Interviewer: A loop tyrosine stands out on this target, a bacterial flavin oxidoreductase, with much of the minibinder's third helix gathered around it.

The target sequence is MYLDKSAIKNIERISRINLMNSITGIKSVNLIGTIDKYNVTNLGIFSSIVHISSSPPIFGFFVRTNKKVRRDTFENILLNNEYTINHIHKSSVDKSHFTSAKFDKDVSEFKVCNFNEQYIDNFSAPFVAESHIKMGLRLKEVVDFKSNPSKLVIGEIEHIFIKEGYLDSDNVVNLEKSSSVCVAGLNTYYLASKLKKLSYARVNDLKQQKFYNKK

The starting binder is MSRKERVLVEDREKFFTFLSVAKKYPPGSEEHRKAFFEYPKAGRAVMEELGMTSKQYRKLAKALEAEWKAQQ

Backbone model:
């Protein structure tokens, strides 16, 4: 099936939304923990975490800030520059999904979705206690876009928790052992299955491959 | 002074400190980070010691903020 720009525009609204949110494939999906100035915690589900650099360790995520979308996460980050990113274990998919429901501002998704808050010294944002792989970040930058109302929230990792046994010998996270979920679209959750682990791509190694085109 | 009274006094002091620091210093400054770490920690101690829900604590914190503003 082929769809050009005109055909895409003519797709029924809900079907178009479902296609556009899933067409890029599976994405990482995480819970983001924040806190406001009245000690009300917030927990939201996001599938837009992107790696930007390793030194310093900089990551971004997108947030919609139009008036119809819950903005508590973004406002809390601007208040105190601190937030957590927490992997979702396969056993927590349903309650993680429901953090996306529309709740009143004074309602903590930690409480209503039955997650426990975890705190560390010198960091005010709550981690998800049940999460096996989680990070504490400090806000560095917010990028606005002219093309749409989204914002890119950019932070630096200051804290990392990884449950024992979830790193391979080369420090790569083992997503099978951690049972960390990923998502396609907004609501279709997957577990990762390792297909292959390859060495760094070098031209000399390429020349030894059967598929190499010498021409 | 009882343990309950001590945590309430500490919470009020930390929150007033945070409100004053936040008026003067931007988020990300060392002063703001320190004040904002100390305040929510004191608030959690109040909730634990007094058995308050987050909703009940938020009501207390809003009352404290109104008191602080009246003193400015």
């Amino acid at each position: 099936m082929y769809l050009d720009k005109s055909a895409i525009k003519n797709i029924e609204r809900i079907s178009r939304i479902n296609l556009m949110n899933s067409i890029t494939g599976i994405k990482s999906v995480n819970l983001i923990g924040t806190i406001d100035k009245y000690n009300v915690t917030n927990l939201g589900i996001f599938s837009s975490i992107v790696h930007i650099s390793s030194s310093p360790p900089i990551f971004g995520f997108f947030v919609r800030t139009n008036k119809k979308v819950r903005r508590d996460t973004f406002e809390n980050i601007l208040l105190n520059n601190e937030y957590t990113i927490n992997h979702i274990h396969k056993s927590s998919v349903d309650k993680s999904h429901f953090t996306s429901a529309k709740f009143d501002k004074d309602v903590s998704e930690f409480k209503v979705c039955n997650f426990n808050e975890q705190y560390i010294d010198n960091f005010s944002a709550p981690f998800v206690a049940e999460s096996h792989i989680k990070m504490g970040l400090r806000l560095k930058e917010v990028v606005d876009f002219k093309s749409n109302p989204s914002k890119l929230v950019i932070g630096e990792i200051e804290h990392i928790f990884i449950k024992e046994g979830y790193l391979d010998s080369d420090n790569v996270v083992n997503l099978e052992k951690s049972s960390s979920v990923c998502v396609a679209g907004l609501n279709t959750y997957y577990l990762a299955s390792k297909l292959k682990k390859l060495s760094y791509a070098r031209v000399n190694d390429l020349k030894q491959q059967k598929f190499y085109n010498k021409k | 002074m009882s343990r309950k009274e001590r945590v309430l006094v500490e919470d009020r002091e930390k929150f007033f400190t945070f409100l004053s620091v936040a008026k003067k210093y931007p988020p990300g400054s060392e002063e703001h980070r320190k004040a904002f770490f100390e305040y929510p920690k004191a608030g959690r101690a109040v909730m634990e010691e007094l058995g308050m829900t987050s909703k009940q604590y938020r009501k207390l914190a809003k009352a404290l903020e109104a008191e602080w503003k009246a003193q400015q």

How should we read what follows?

Designer: That tyrosine is the target's Y38. Every structure and every effect on binding here is computed, not measured. Each step is compared with the parent sequence, the best design up to that point, and all changes are in the binder.

Interviewer: What does F37Y do? In helix 2, F37 lies against the target's D121, N122 and F123.

Designer: It is predicted to improve binding and joins the parent sequence. The ring keeps its neighbours and adds a hydrogen bond to D121, so a hydroxyl probably suits this polar loop. The binder's R33 also gains a salt bridge to the target's E82.

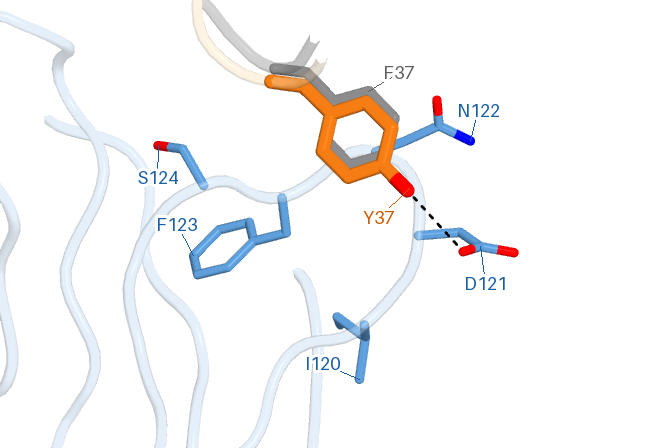
F37Y beside target residues D121, N122 and F123, with the old side chain gray, the new one orange and the target blue. Here and below, any dashes link polar atoms that lie close in one sampled model; a bond that most other predictions lack is treated as absent in the text.

Interviewer: And F36S/A61F/E65L? F36 nestles among the target's I35, D36, K37, L79, N80 and S124. In helix 3, A61 and E65 touch Y38, and E65 also hydrogen-bonds to it and forms a salt bridge with the target's K37.

Designer: Predicted binding is far weaker, and no reliable placement of the binder emerges. Removing a well-surrounded ring and a charge pair could both matter, but this step cannot separate the changes.

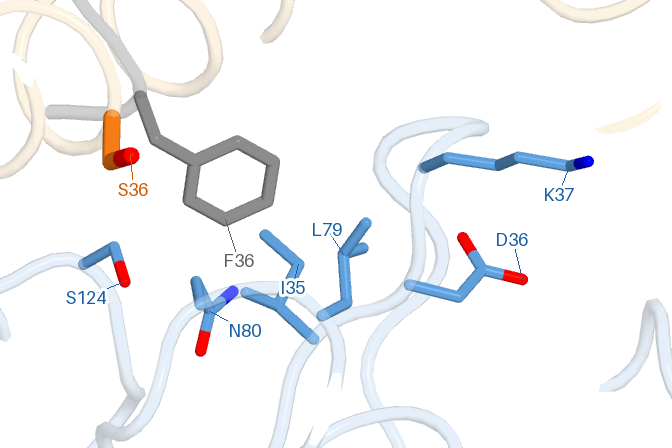
F36S with target residues I35, K37, L79 and N80.

Interviewer: R44, in helix 2, rests on the target's Y119. How does R44W fare?

Designer: It underperforms badly in silico. Tryptophan touches both Y119 and N39, and the binder's F15 reaches Y38, but R33 loses a salt bridge to the target's E158. The bulky ring may shift how the helix sits.

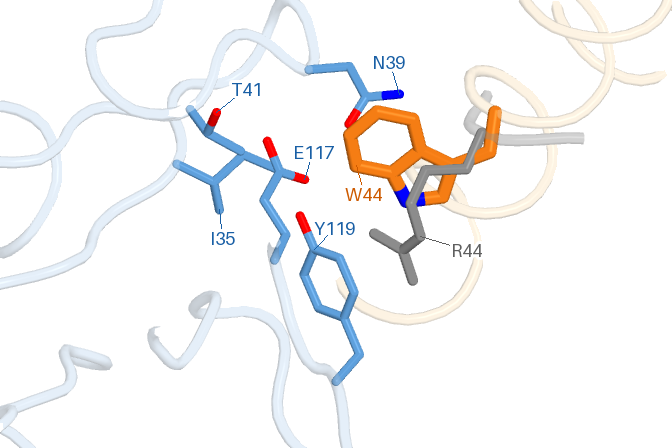
R44W near target residues N39 and Y119.

Interviewer: What about Y39S/S54T/K55R? The binder's Y39 hydrogen-bonds to the target's K37 backbone. In helix 3, S54 has no lasting contact and K55 only grazes the target's D106.

Designer: Predicted binding is stronger, so all three are carried forward. S39 lets go of the target, T54 meets its V40, and R55 forms a salt bridge with D106. In helix 1, F15 and F18 settle against the target's Y38 and K37, respectively. These contacts plausibly outweigh the lost bond, though no single change can take the credit.

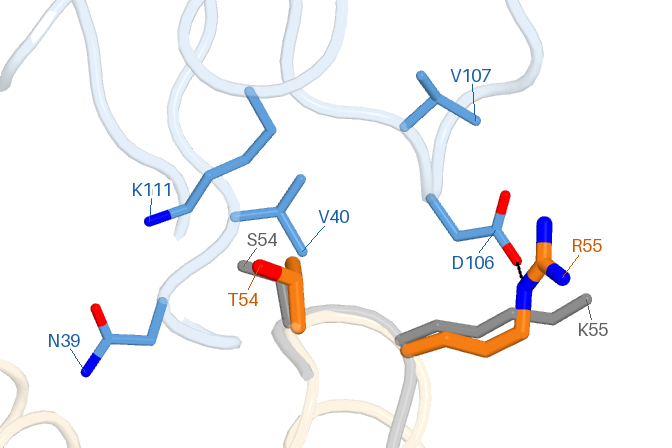
S54T/K55R near target residues V40 and D106.

Interviewer: Take R33T/R55K/A61W. R33 pairs with the target's E82 and E158, bonds to the N122 backbone and lies against the like-charged R138. R55 pairs with D106, and A61 touches Y38.

Designer: The combination is predicted to impair binding severely. T33 hardly reaches the target, K55 touches D106 without a salt bridge, and W61 stays on Y38. The binder's R58 gains a salt bridge to D36, but other packing is lost, including F36 against L79. The missing arginines may be costly, although tryptophan's bulk could contribute.

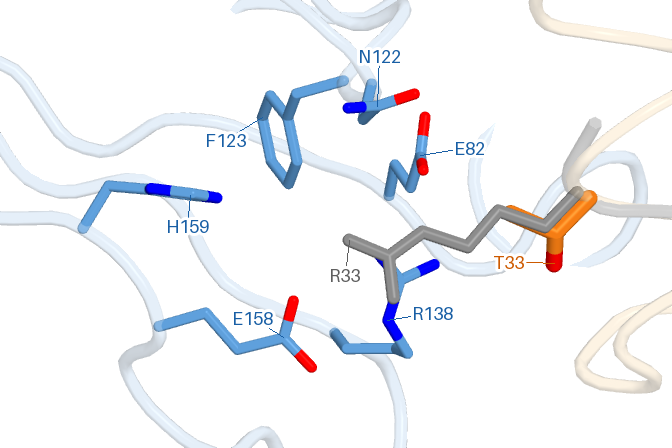
R33T with target residues E82, N122, R138 and E158.

Interviewer: What happens with E65M, where glutamate bonds to the target's K37 and Y38?

Designer: Predicted binding is much weaker. Methionine touches both but makes neither the salt bridge nor the hydrogen bond, which likely explains the loss. The binder's F18 also leaves K37.

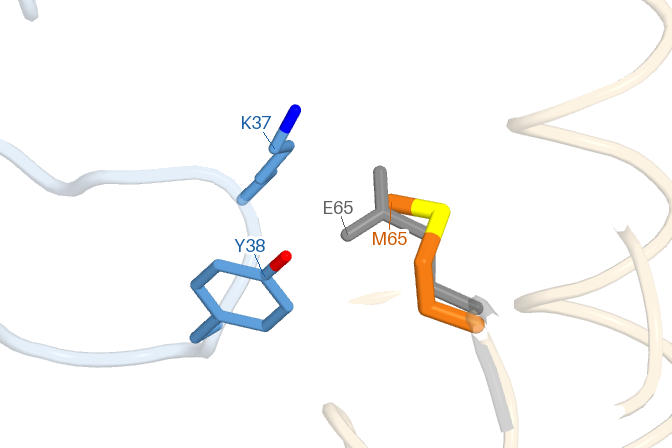
E65M beside target residues K37 and Y38.

Interviewer: P27, in a binder loop, sits against the target's L79. What does P27G do?

Designer: It underperforms in silico. Glycine merely brushes the target's N81. Proline probably supplies both a nonpolar surface for the leucine and stiffness for the loop.

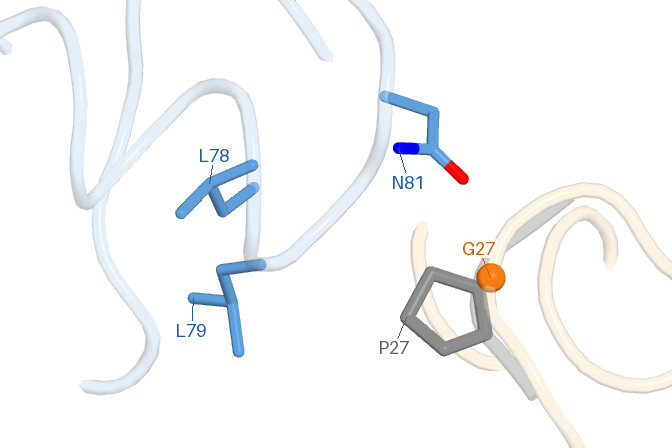
P27G near target residues L79 and N81.

Interviewer: And E65L by itself, replacing the partner of the target's K37 and Y38?

Designer: It is predicted to impair binding greatly. Leucine touches only Y38, and the binder's F15 comes off that ring. Nonpolar contact again seems a poor substitute for the carboxylate.

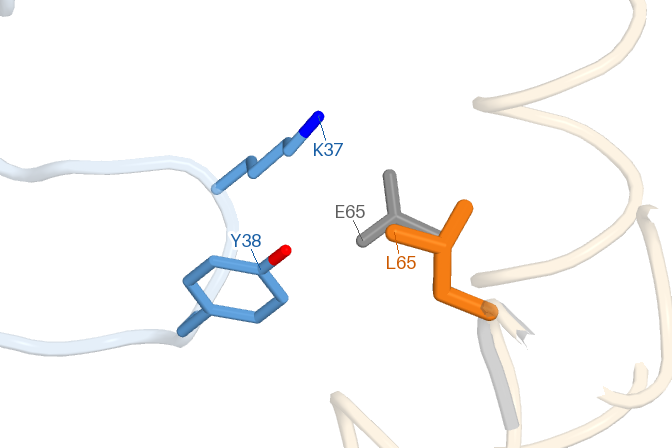
E65L beside target residues K37 and Y38.

Interviewer: F15 leans on the target's Y38 from helix 1. How about F15V?

Designer: Predicted binding is weaker. Valine makes no steady contact, presumably because it is too short. The binder also loses F18's contact with K37 and Y37's bond to D121, so the large ring may help seat its neighbours.

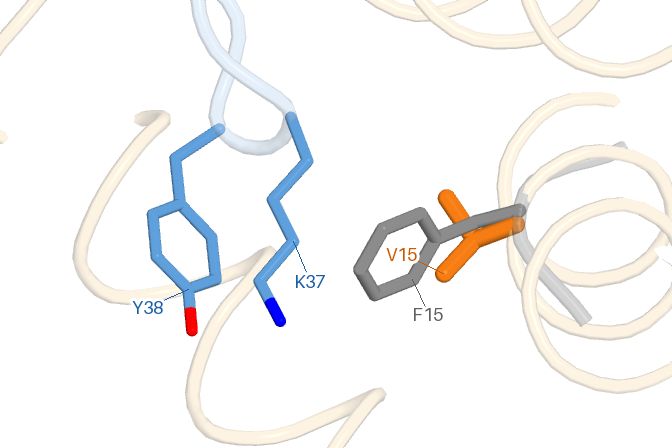
F15V near target residues K37 and Y38.

Interviewer: What of E65F, which puts a ring where glutamate holds the target's K37 and Y38?

Designer: It underperforms the parent sequence in silico, though less than methionine or leucine does. Phenylalanine scarcely meets either residue, again leaving the polar bonds unmade. New contacts from the binder's P27 to N81 and H32 to N80 may soften the loss.

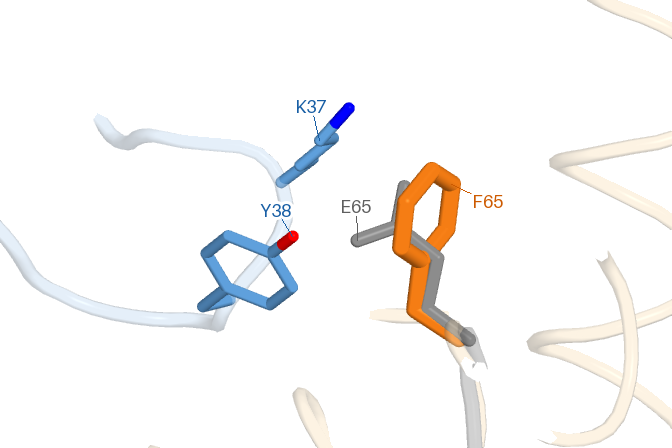
F65 from the E65F change, with target residues K37 and Y38.

Interviewer: How does R44Q fare, given arginine's contact with the target's Y119?

Designer: Predicted binding is far weaker. Glutamine only skims N39 and Y119, and the binder's Y37 loses its bond to D121. Since tryptophan keeps the Y119 contact and also does poorly, arginine's charge or long, flexible shape may matter, but the contacts don't settle this.

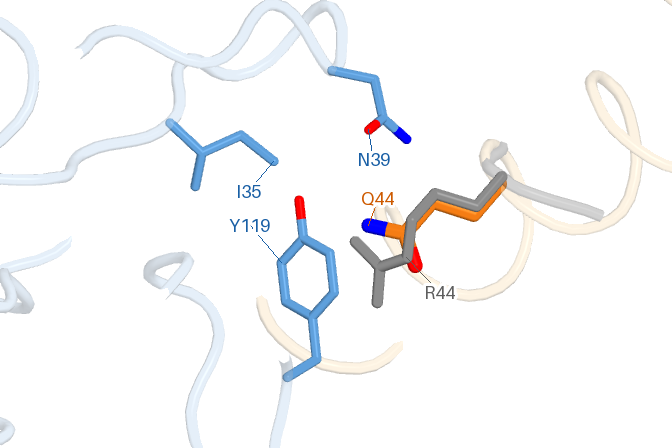
R44Q near target residues N39 and Y119.

Interviewer: P40, within helix 2, makes a backbone hydrogen bond to the target's N39. What does P40M do?

Designer: It outperforms in silico and enters the parent sequence. Methionine keeps that bond while packing against the target's I35, K37 and N39, and the binder's Y37 trades its D121 bond for one to the N122 backbone. The longer side chain probably fills vacant space, and removing proline may also steady the helix.

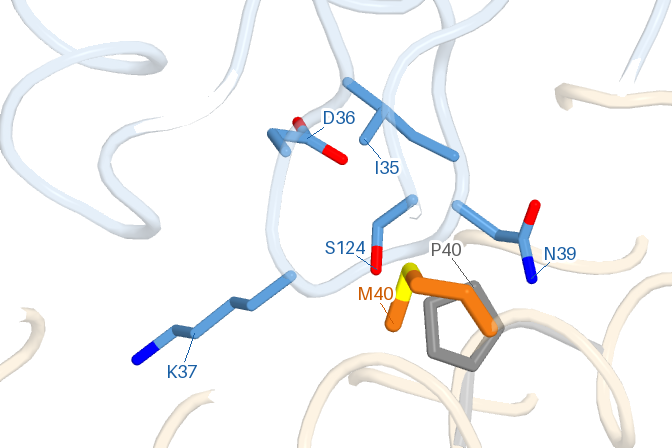
P40M among target residues I35, K37 and N39.

Interviewer: K62, in helix 3, lies along the target's Y38. What about K62R?

Designer: Predicted binding is essentially unchanged, so lysine stays. Arginine touches the same ring and apparently adds nothing.

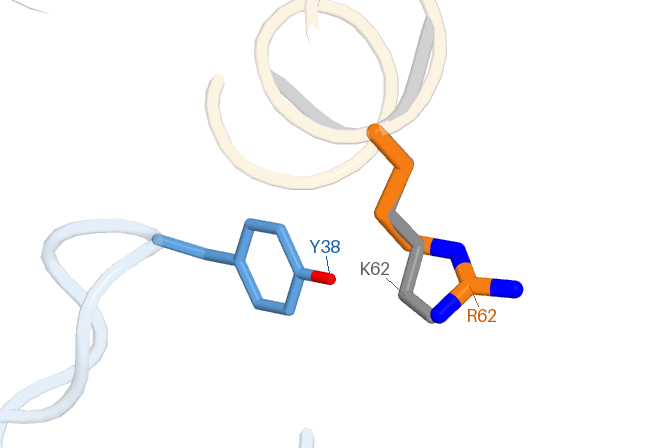
K62R beside target residue Y38.

Interviewer: Consider R33S/F36W/R44L. R33 bonds to the target's N122 backbone and touches R138, F36 occupies the patch around I35 and L79, and R44 rests on Y119.

Designer: Together they are predicted to impair binding sharply. S33 loses the backbone bond, W36 gains a hydrogen bond to S124 but leaves L79, and L44 still touches Y119. The binder's M40 moves off I35 and K37, suggesting a disturbed fit that cannot be pinned on any one change.

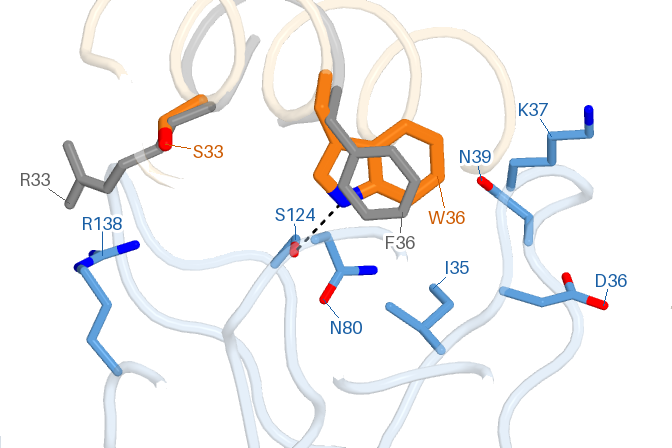
R33S/F36W with target residues I35, K37, S124 and R138.

Interviewer: And K62E, reversing the charge of the lysine against the target's Y38?

Designer: It performs about the same in silico and is not kept. Glutamate still touches Y38, though the binder's F18 leaves K37. This position seems to offer the ring a side-chain stem, with charge mattering little.

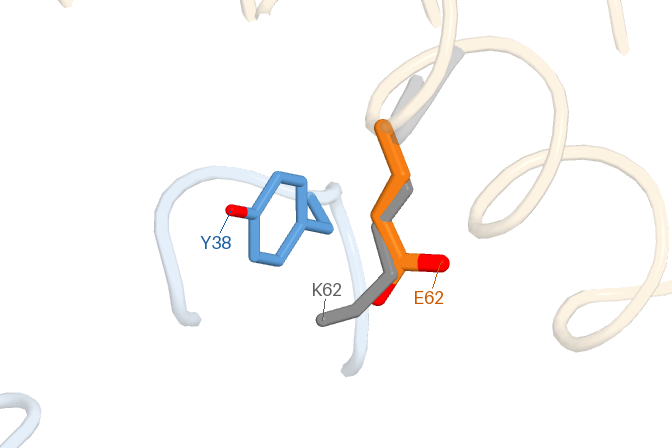
K62E beside target residue Y38.

Interviewer: Which design comes out best overall?

Designer: The one carrying F37Y/Y39S/P40M/S54T/K55R, whose predicted binding is far stronger than the starting binder's, with a confidently modelled interface.

Its sequence is MSRKERVLVEDREKFFTFLSVAKKYPPGSEEHRKAFYESMKAGRAVMEELGMTTRQYRKLAKALEAEWKAQQ

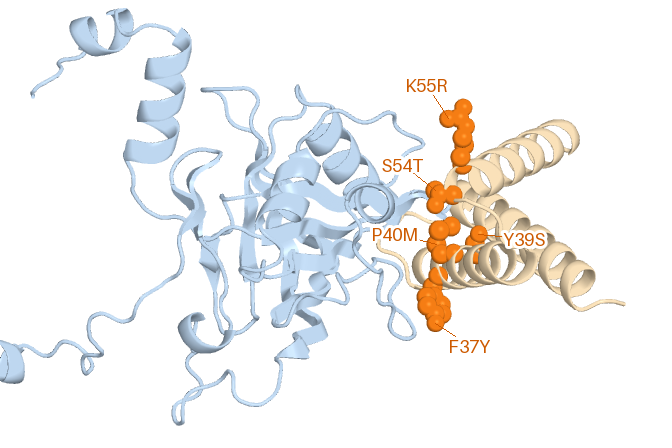
The final complex, with the target pale blue, the binder pale orange and side chains that differ from the start as orange spheres.

Interviewer: So what does this target want from a binder?

Designer: The predictions favor enclosing the target's K37 and Y38, with glutamate at binder position 65 bonding to both and a large ring at 15 against Y38. Along helix 2, they favor tyrosine at 37 for the D121 to F123 loop, methionine at 40 beside I35, and arginine at 44 on Y119. Proline at 27 suits L79.

F36, R33 and the T54 and R55 pair also belong to the favored interface, though their evidence comes only from combined changes. Position 62 accepts either charge. The predictions argue against nonpolar replacements at 65, shrinking 15 or 27, and swapping arginine 44 for tryptophan or glutamine.